# Substitutions in a minibinder against a Desulfovibrionaceae glycosyl transferase

The target is a group 2 family glycosyl transferase from Desulfovibrionaceae, possibly just one domain of it.

Target sequence: MNQPFLSVVIATFNVAEVLRECLHSLASQTFRDFEVVIQDGASTDGTLAVAQEAAGRLPRLSLASVADSGIYDAWNRALPRVTGDWVLFLGSDDTLAGPDVLAQCARRLADLPPQVLYACGDALEVYPDGSSRAVTCTAEGATRRMADHIPFCHSSLWHRACLFEARHFDATLRIAADYDLICRTWPHDGVGHTLGITVTHMGVGGVSSSPAHRLRTQWELVRVAARHGHGAFSRRRLVPLCKAVGLWVLCRLAGRRASVMLDRLRVMRGLPPCWTTADPARVGGRDSARGDA

Starting binder: MDDKDLRYIVDFSNGGRKEFDSAEDLVLYLRNFAKESDSSDPQLEKTFLQILNADKDPPAFIFIIGGLTVTVKIEKKE

Predicted starting complex, target first:
């Protein structure tokens, strides 16, 4: 059988500018027993042409293009075409960290017992100013951390494909459906695997810092916390939600300049900006470019 | 209703082009092409099933058979 060992799923929508580098990082992999599954949201820029151009350099590619309602809808539409044993959801603006990454992942994944449903890798977040931040993820203690936030960088998280035989992402969530899925499926004994390698370099964009996006993020975290018994009305959930509501109201009354001014005051006091940047509370940034655009 | 008012176009990276009046004829052709190219695999079959079940909205499918990039487009006739 020519069934691949690994599947890399990529959702695309008007990402021609960044997709070429993403697909190049896949095409240059020394390990070749993988497939690429692209779900495009009916892009009107050159996204399809970029994918077609890269297709001959990939060991296997399947792309379908149809209008969708966001990244998780796109991932759900891609899942029926997945044939690998392990699935990675790679952002269209992400790259694999180097040419041997899939080989290293495959070696570590191959001997995992069937009850291990998740294997987490590390990531490097790359910001627009050229700075970067290492994100280290471990399976140990993930059950405890899951009450607070997604415990992994999702772009570096391998999912055993059997997770999706009867399950899909909740596409009514625009931001936290990945966290929701992990909460639904994480084994009660907390067994996962730590890869100990950097899998992805993640591009971190500014769209995720909008007041509307921050409000949606906190609302979705409350919804997920309520669904899974993680203290939806705790201080941990309500304080960030109230802050996001306050920022949203302020920006509706005074415009985007209010968030810039607040971050200027924070920087002047020696604090990192938090009103105009990506949500710093999330590990591994999960923003869908479709969700807030 | 998708009652035969669609056409199905296959473009190959080597310049070949074929048109069909139904998804069934297109998929049968591509299954035979994959078999003759010794390139059959589960991803292709799953992709073919999606083509067979496509609504009138999907503008394209792109995949690989026998080292060739294949593009399928679904368009309204005329």
């Amino acid at each position: 059988m020519n069934q691949p060992f690994l599947s890399v799923v990529i959702a695309t929508f008007n990402v021609a500018e960044v997709l070429r580098e993403c697909l190049h990082s896949l095409a240059s992999q020394t390990f070749r027993d993988f497939e690429v599954v692209i779900q495009d949201g009916a892009s009107t820029d050159g996204t399809l042409a970029v994918a077609q151009e890269a297709a001959g350099r990939l060991p296997r590619l399947s792309l379908a293009s149809v209008a969708d309602s966001g990244i998780y809808d796109a991932w759900n539409r891609a899942l029926p075409r997945v044939t690998g044993d392990w699935v990675l959801f790679l952002g269209s603006d992400d790259t694999l960290a180097g040419p041997d990454v899939l080989a290293q992942c495959a070696r570590r994944l191959a001997d995992l017992p069937p009850q291990v449903l998740y294997a987490c890798g590390d990531a490097l977040e790359v910001y627009p100013d050229g700075s970067s931040r290492a994100v280290t993820c471990t399976a140990e203690g993930a059950t405890r951390r899951m009450a607070d936030h997604i415990p992994f960088c999702h772009s570096s998280l391998w999912h055993r494909a059997c997770l999706f035989e009867a399950r899909h992402f909740d596409a009514t969530l625009r931001i936290a459906a990945d966290y929701d899925l992990i909460c639904r499926t994480w084994p009660h004994d907390g067994v996962g695997h730590t890869l100990g390698i950097t899998v992805t370099h993640m591009g971190v964009g500014g769209v995720s810092s909008s007041p509307a996006h921050r409000l949606r993020t906190q609302w979705e975290l409350v919804r997920v916390a309520a669904r899974h018994g993680h203290g939806a009305f705790s201080r941990r959930r309500l304080v960030p939600l109230c802050k996001a509501v306050g920022l949203w109201v302020l920006c509706r009354l005074a415009g985007r300049r209010a968030s810039v001014m607040l971050d200027r005051l924070r920087v002047m006091r020696g604090l990192p900006p938090c009103w105009t940047t990506a949500d710093p509370a999330r590990v591994g940034g999960r923003d869908s470019a479709r969700g807030d655009a | 209703m998708d009652d035969k008012d669609l056409r199905y176009i296959v473009d190959f990276s080597n310049g070949g082009r074929k048109e069909f009046d139904s998804a069934e004829d297109l998929v049968l052709y591509l299954r035979n092409f994959a078999k003759e190219s010794d390139s059959s695999d589960p991803q292709l079959e799953k992709t073919f099933l999606q083509i067979l079940n496509a609504d009138k909205d999907p503008p394209a499918f792109i995949f690989i058979i026998g080292g060739l990039t294949v593009t399928v487009k679904i368009e309204k006739k005329e």

All structures and binding effects here are computed, and none has been measured.

## Helix 2, the loop before it, and strand 3

Step 1 applies K46->R and I64->A to the starting binder, the first reference. K46, in binder helix 2, packs against target R81 and T83 and hydrogen-bonds to the backbone of target V82. I64, in binder strand 3, rests against target A55 and R60. In complex with the target, this variant is predicted to lose a great deal of affinity, so the reference stays. No reliable pose emerges. Alanine removes most of a hydrophobic side chain, a plausible cost, but this step cannot separate the two substitutions.

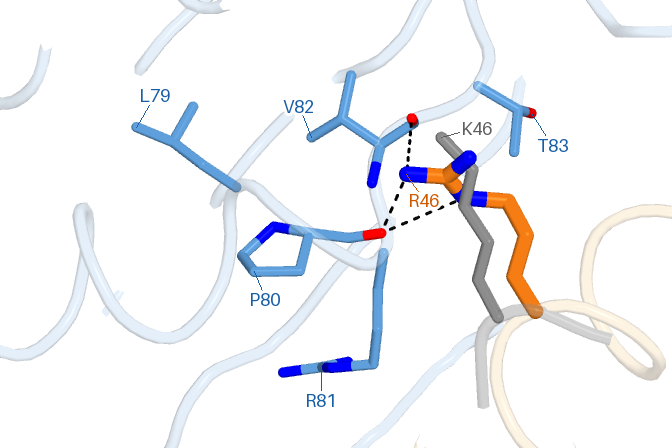
K46->R near target R81, V82 and T83, with the old side chain gray, the new one orange and target residues blue. Throughout, dashed lines are the polar contacts of just the one model drawn; a bond that most other predictions lack is treated as absent in the text.

Step 2 is D41->N, in a binder loop where the aspartate forms a salt bridge with target R60. What this does to predicted binding is strengthen it greatly, and the variant becomes the reference. N41 still lies against that arginine, without the charge pairing. The contacts don't explain the gain, though an exposed salt bridge often barely repays the cost of desolvating its charges.

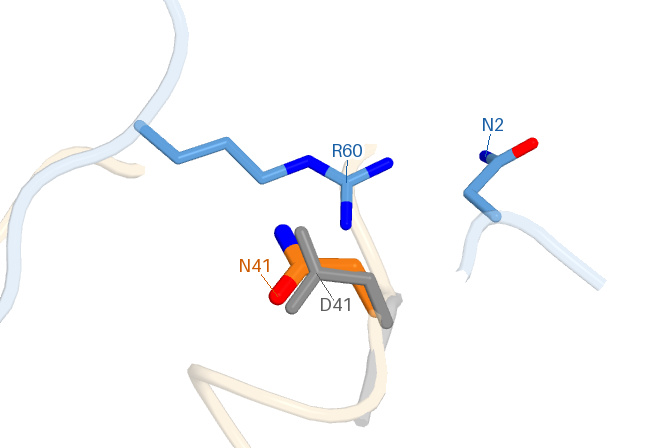
D41->N beside target N2 and R60.

Step 3 combines P42->E and I64->L. Binder P42, in helix 2, touches target Q3 and T83, while binder I64 now contacts target A55, R60 and L61. The pair likely disfavors complex formation strongly and is dropped. The model cannot place this variant with confidence. Glutamate swaps a rigid ring for a flexible, charged chain, and leucine branches at a different carbon from isoleucine. Either could spoil the fit.

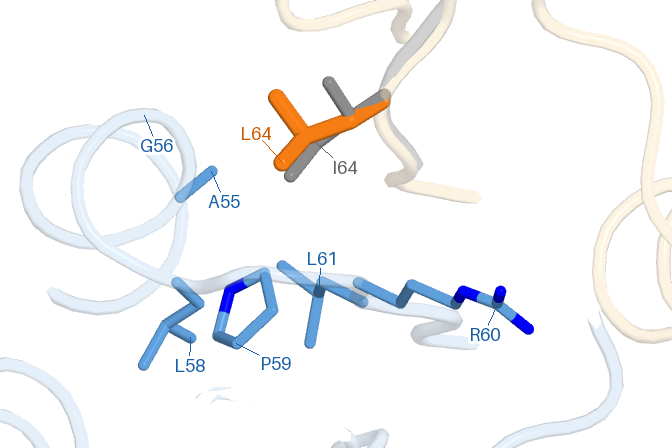
I64->L near target A55, R60 and L61, with the variant laid onto the earlier design's pose.

Step 4 is Q43->F. This glutamine in binder helix 2 hydrogen-bonds to target E35 and the V36 backbone, and packs against target E35 and S62. The variant is predicted to have far lower affinity and is discarded. Its position on the target is uncertain. Phenylalanine cannot replace those hydrogen bonds, and probably pushes a bulky ring against polar groups that need partners.

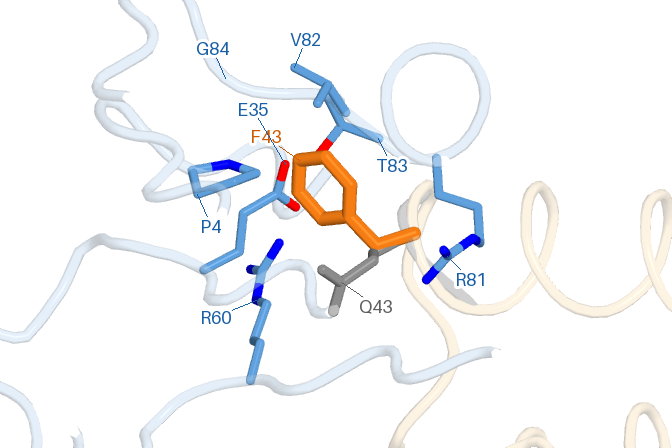
Q43->F near target E35, R60 and T83, with the variant laid onto the earlier design's pose.

Step 5 makes F61->Y and I64->V in binder strand 3. F61 lies against target A64, and binder I64 against target A55, R60 and L61. Their computed effect is to weaken binding greatly, so neither is kept. Y61 retains the phenylalanine's contact, whereas V64 reaches only target A55. That makes the shorter valine the more likely culprit.

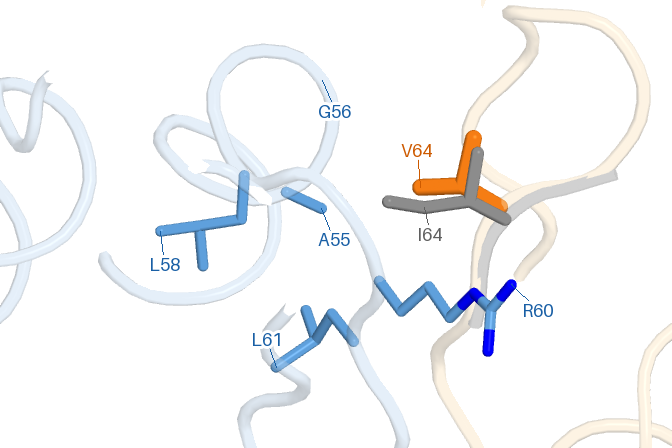
I64->V near target A55, R60 and L61.

Step 6 pairs D57->E with I64->K. Binder D57 sits in a loop and just grazes target V66 and A67, while binder I64 has its usual contacts with target A55, R60 and L61. The combination likely works strongly against complex formation and is set aside. There is no dependable pose to inspect. Lysine would bring a positive charge to a partly hydrophobic patch beside an arginine, although the loop substitution could also contribute.

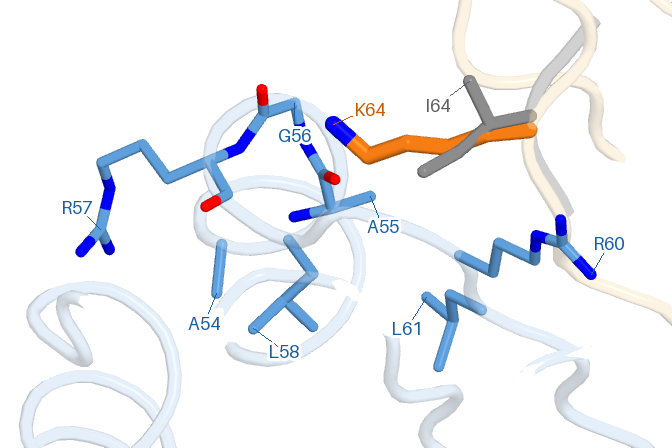
I64->K near target A55, R60 and L61, with the variant laid onto the earlier design's pose.

Step 7 tries N41->H and K46->F. Binder N41 touches target R60, and binder K46 lies along target R81 and T83. For the complex, this is predicted to be a strongly affinity-reducing change, and the reference holds. Again the binder finds no convincing placement. Both substitutions put rings where smaller or more flexible polar side chains sit, so crowding is possible at either site.

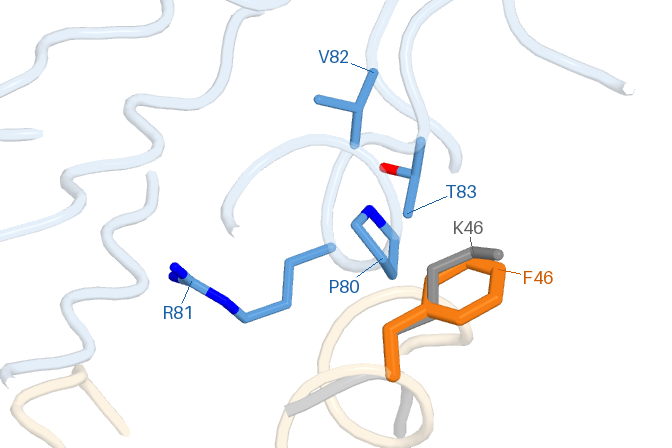
K46->F near target P80, R81 and T83, with the variant laid onto the earlier design's pose.

## Target residues 77 to 83 and the strand pairing

Step 8 brings in Q50->Y and A60->T. Q50, in binder helix 2, hydrogen-bonds to the backbone of target R77 and both bonds to and packs against target R81. A60, in binder strand 3, makes a backbone hydrogen bond with target S65. What the pair does to modelled binding is strengthen it greatly, and both substitutions enter the reference.

Y50 gives up the hydrogen bond to target R81 but keeps the one to the R77 backbone, and its ring packs against target A64, R77, P80 and R81. Proline and the long stems of arginines make good surfaces for an aromatic ring. Binder T60 preserves the backbone pairing, and threonine suits a strand. The wider packing points toward tyrosine, but neither substitution is tested alone.

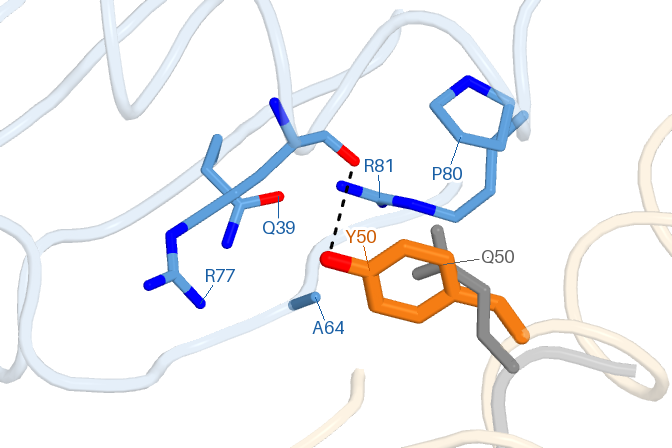
Q50->Y among target A64, R77, P80 and R81.

Step 9 is K46->R by itself. The binder lysine packs against target R81 and T83 and hydrogen-bonds to the V82 backbone. The substitution likely leaves complex formation about the same and is not adopted. Arginine keeps these contacts and adds a hydrogen bond to the target P80 backbone, with no apparent benefit. Either long, basic side chain seems to serve, which shifts suspicion in step 1 toward I64->A, though the reference has changed since then.

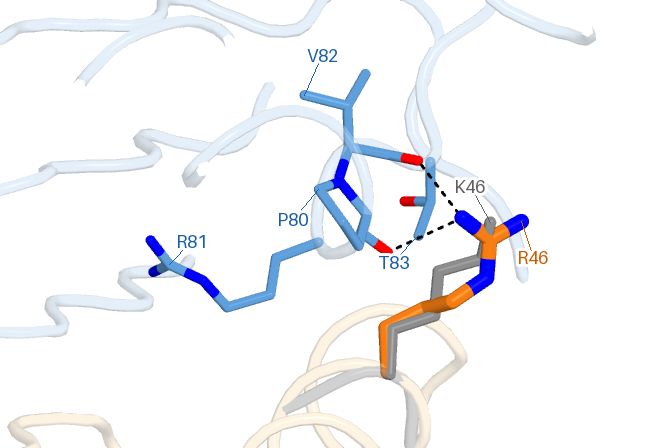
K46->R beside target P80, R81, V82 and T83.

Step 10 combines Q43->N and T69->I. Binder Q43 now hydrogen-bonds to target E35 and the backbones of V36 and L61, and packs against target E35 and S62. T69, in binder strand 4, touches target A55. The variant is predicted to be affinity-reducing and is not kept. Binder I69 still meets target A55, but N43 retains only the hydrogen bond to target E35, and binder P42 loses target T83. Asparagine, a methylene shorter than glutamine, probably cannot reach the same partners.

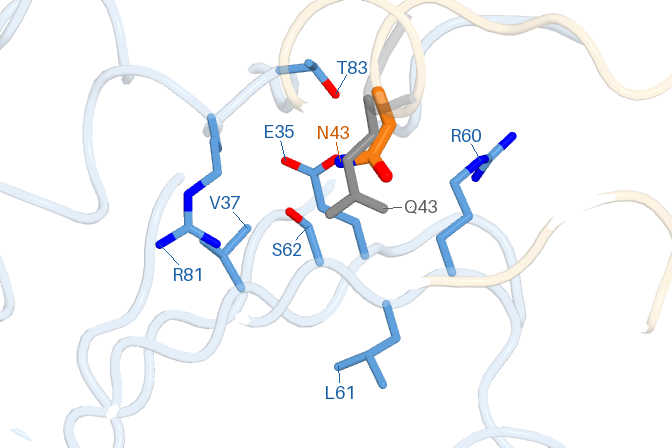
Q43->N near target E35, L61 and S62.

Step 11 makes F61->H and F63->A in binder strand 3. F61 rests on target A64, while F63 only brushes target L61 and S62. Their predicted effect is to weaken binding sharply, so the reference is unchanged. H61 makes only glancing contact with target L63 and A64, binder A63 hardly reaches target L61, and binder Y50 loses target P80. Histidine may cover the surface less well, and removing F63 may cost the binder some internal support.

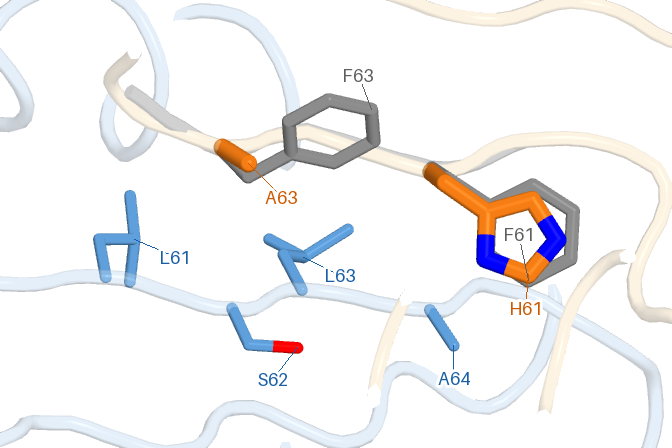
F61->H and F63->A opposite target L61, S62, L63 and A64.

## Strand 4 and the polar side of helix 2

Step 12 pairs F61->Y with T69->V. Binder F61 contacts target A64, and binder T69 contacts target A55. Together they likely leave complex formation essentially unaffected, and neither is carried forward. Both new residues keep those contacts, although binder I64 slips off target A55. Tyrosine preserves the ring and valine the branched shape, which may explain the tolerance. This also supports blaming I64->V in step 5.

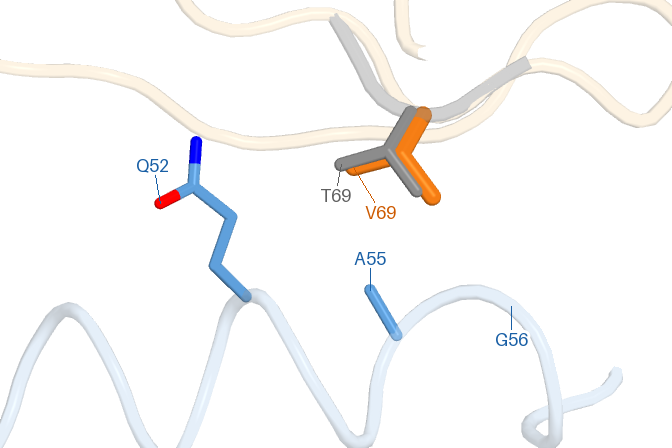
T69->V near target Q52, A55 and G56.

Step 13 tries T47->E with T69->V. T47, in binder helix 2, hydrogen-bonds to target S62, and binder T69 touches target A55. This variant is computed to have much lower affinity and is dropped. Both contacts survive, but the neighbors rearrange. Binder Q43 loses its hydrogen bonds to the target V36 and L61 backbones, and contact with target T83 passes from binder P42 to Q43. Binder N41 picks up target M1. Since valine is tolerated in step 12, the longer, charged glutamate is the likelier cause.

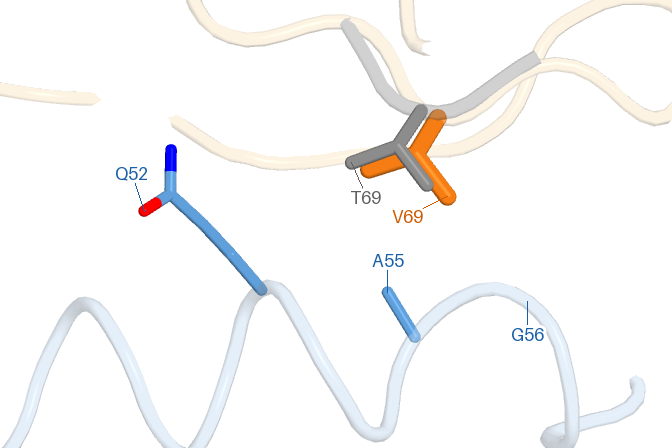
T69->V beside target Q52, A55 and G56.

Step 14 is Q43->N alone, replacing the binder glutamine that bonds to target E35 and the V36 and L61 backbones and packs against E35 and S62. What it does to predicted binding is weaken it, so glutamine stays. N43 holds on to target E35 and finds the R81 backbone, but loses V36, L61 and S62. Binder Y50 also comes off target P80. The shorter amide seems unable to span the site, and could account for the loss in step 10.

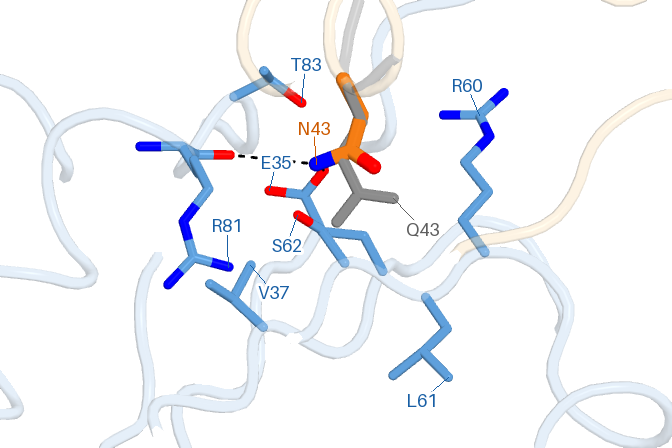
Q43->N near target E35, L61, S62 and R81.

Step 15 combines Q43->R and I64->V. Binder Q43 engages target E35, V36, L61 and S62, and binder I64 covers target A55, R60 and L61. The pair likely disfavors complex formation strongly and is discarded. No trustworthy pose results. Arginine could in principle pair with target E35, but it is longer than glutamine and its side chain cannot accept hydrogen bonds. With valine already suspect, the loss cannot be assigned to either.

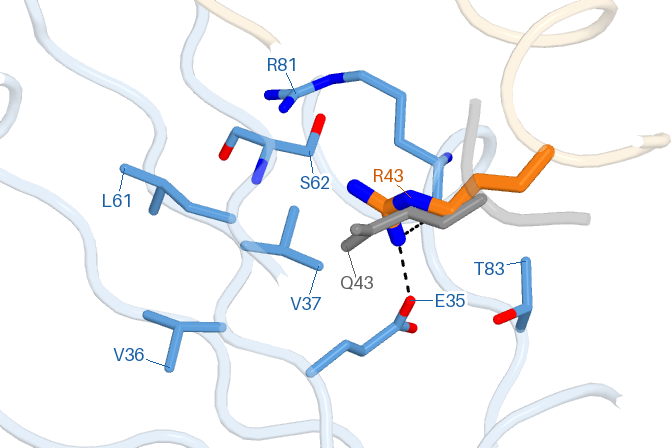
Q43->R near target E35, V36, L61 and S62, with the variant laid onto the earlier design's pose.

## Strand 3 along target residues 61 to 66

Step 16 makes D57->E and I62->L. Binder D57 just skims target V66. I62, in binder strand 3, packs against target Q52 and L63 and pairs with the L63 backbone. In the modelled complex this is an affinity-reducing change, and the reference stands. E57 now packs against target V66, and binder L62 adds target L61 to the isoleucine's contacts, but binder T71 loses its hydrogen bond to target Q52. That lost bond, or leucine's weaker preference for strands, may outweigh the extra packing.

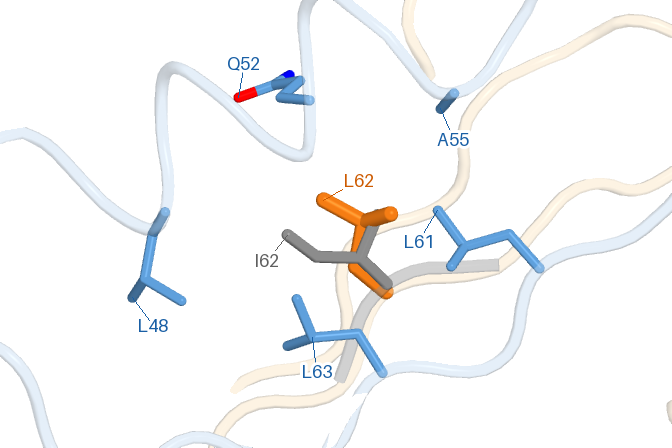
I62->L near target Q52, L61 and L63.

Step 17 pairs P59->A with F61->Y in binder strand 3. P59 lightly touches target S65 and V66, and binder F61 rests on target A64. Their predicted effect is to strengthen binding, and the variant becomes the reference. Contacts at both positions are essentially unchanged, so they don't explain the gain. Replacing proline may let the strand settle into a better geometry. F61->Y is part of a neutral pair in step 12, which hints at a role for alanine without isolating it.

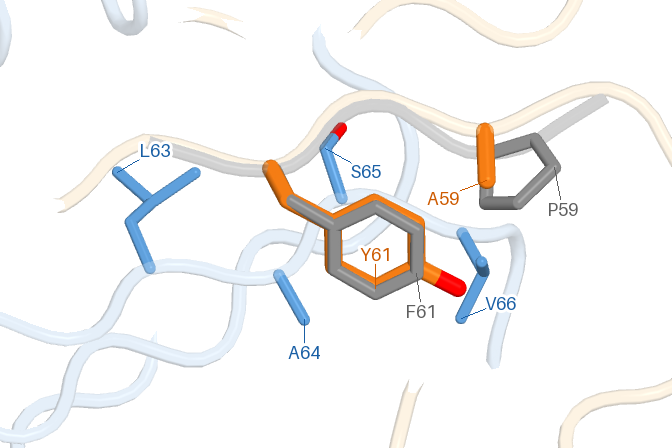
P59->A and F61->Y along target L63, A64, S65 and V66.

## The interface as a whole

The best design is the one from step 17, carrying D41->N, Q50->Y, P59->A, A60->T and F61->Y. It has a confidently modelled interface and is predicted to bind far better than the starting binder.

Final binder: MDDKDLRYIVDFSNGGRKEFDSAEDLVLYLRNFAKESDSSNPQLEKTFLYILNADKDPATYIFIIGGLTVTVKIEKKE

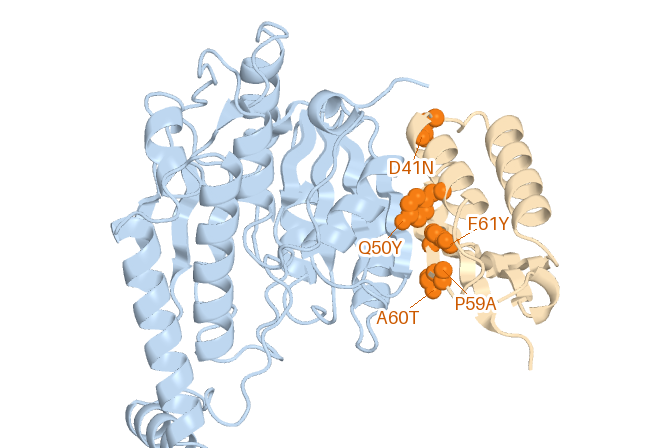
The final complex, with the target pale blue, the binder pale orange and side chains that differ from the start as orange spheres.

The predictions favor a binder strand paired with the target's, through the backbones of binder T60 and I62 with target S65 and L63. Along that strand they favor phenylalanine or tyrosine at binder 61 over target A64, and isoleucine at binder 62 and 64, facing the patch around target Q52, A55, L61 and L63. Every variant that replaces binder I64 fares far worse, though each carries a second substitution. On strand 4, binder 69 accepts threonine or valine against target A55, and binder T71 hydrogen-bonds to target Q52.

On helix 2, the predictions favor glutamine at binder 43 for its reach to target E35 and the nearby backbone, and a small hydroxyl side chain at 47 for target S62. Lysine or arginine suits binder 46, along target R81 and T83. Tyrosine at binder 50, against target R77, P80 and R81, and threonine at 60 are favored as a pair, as are alanine at 59 and tyrosine at 61. Neutral asparagine is preferred to aspartate at binder 41.

The clearest things to avoid, by these predictions, are a shorter amide or an aromatic ring at binder 43. Evidence from paired substitutions also argues against replacing binder I64, putting glutamate at 47, or removing the phenyl rings at 61 and 63 together.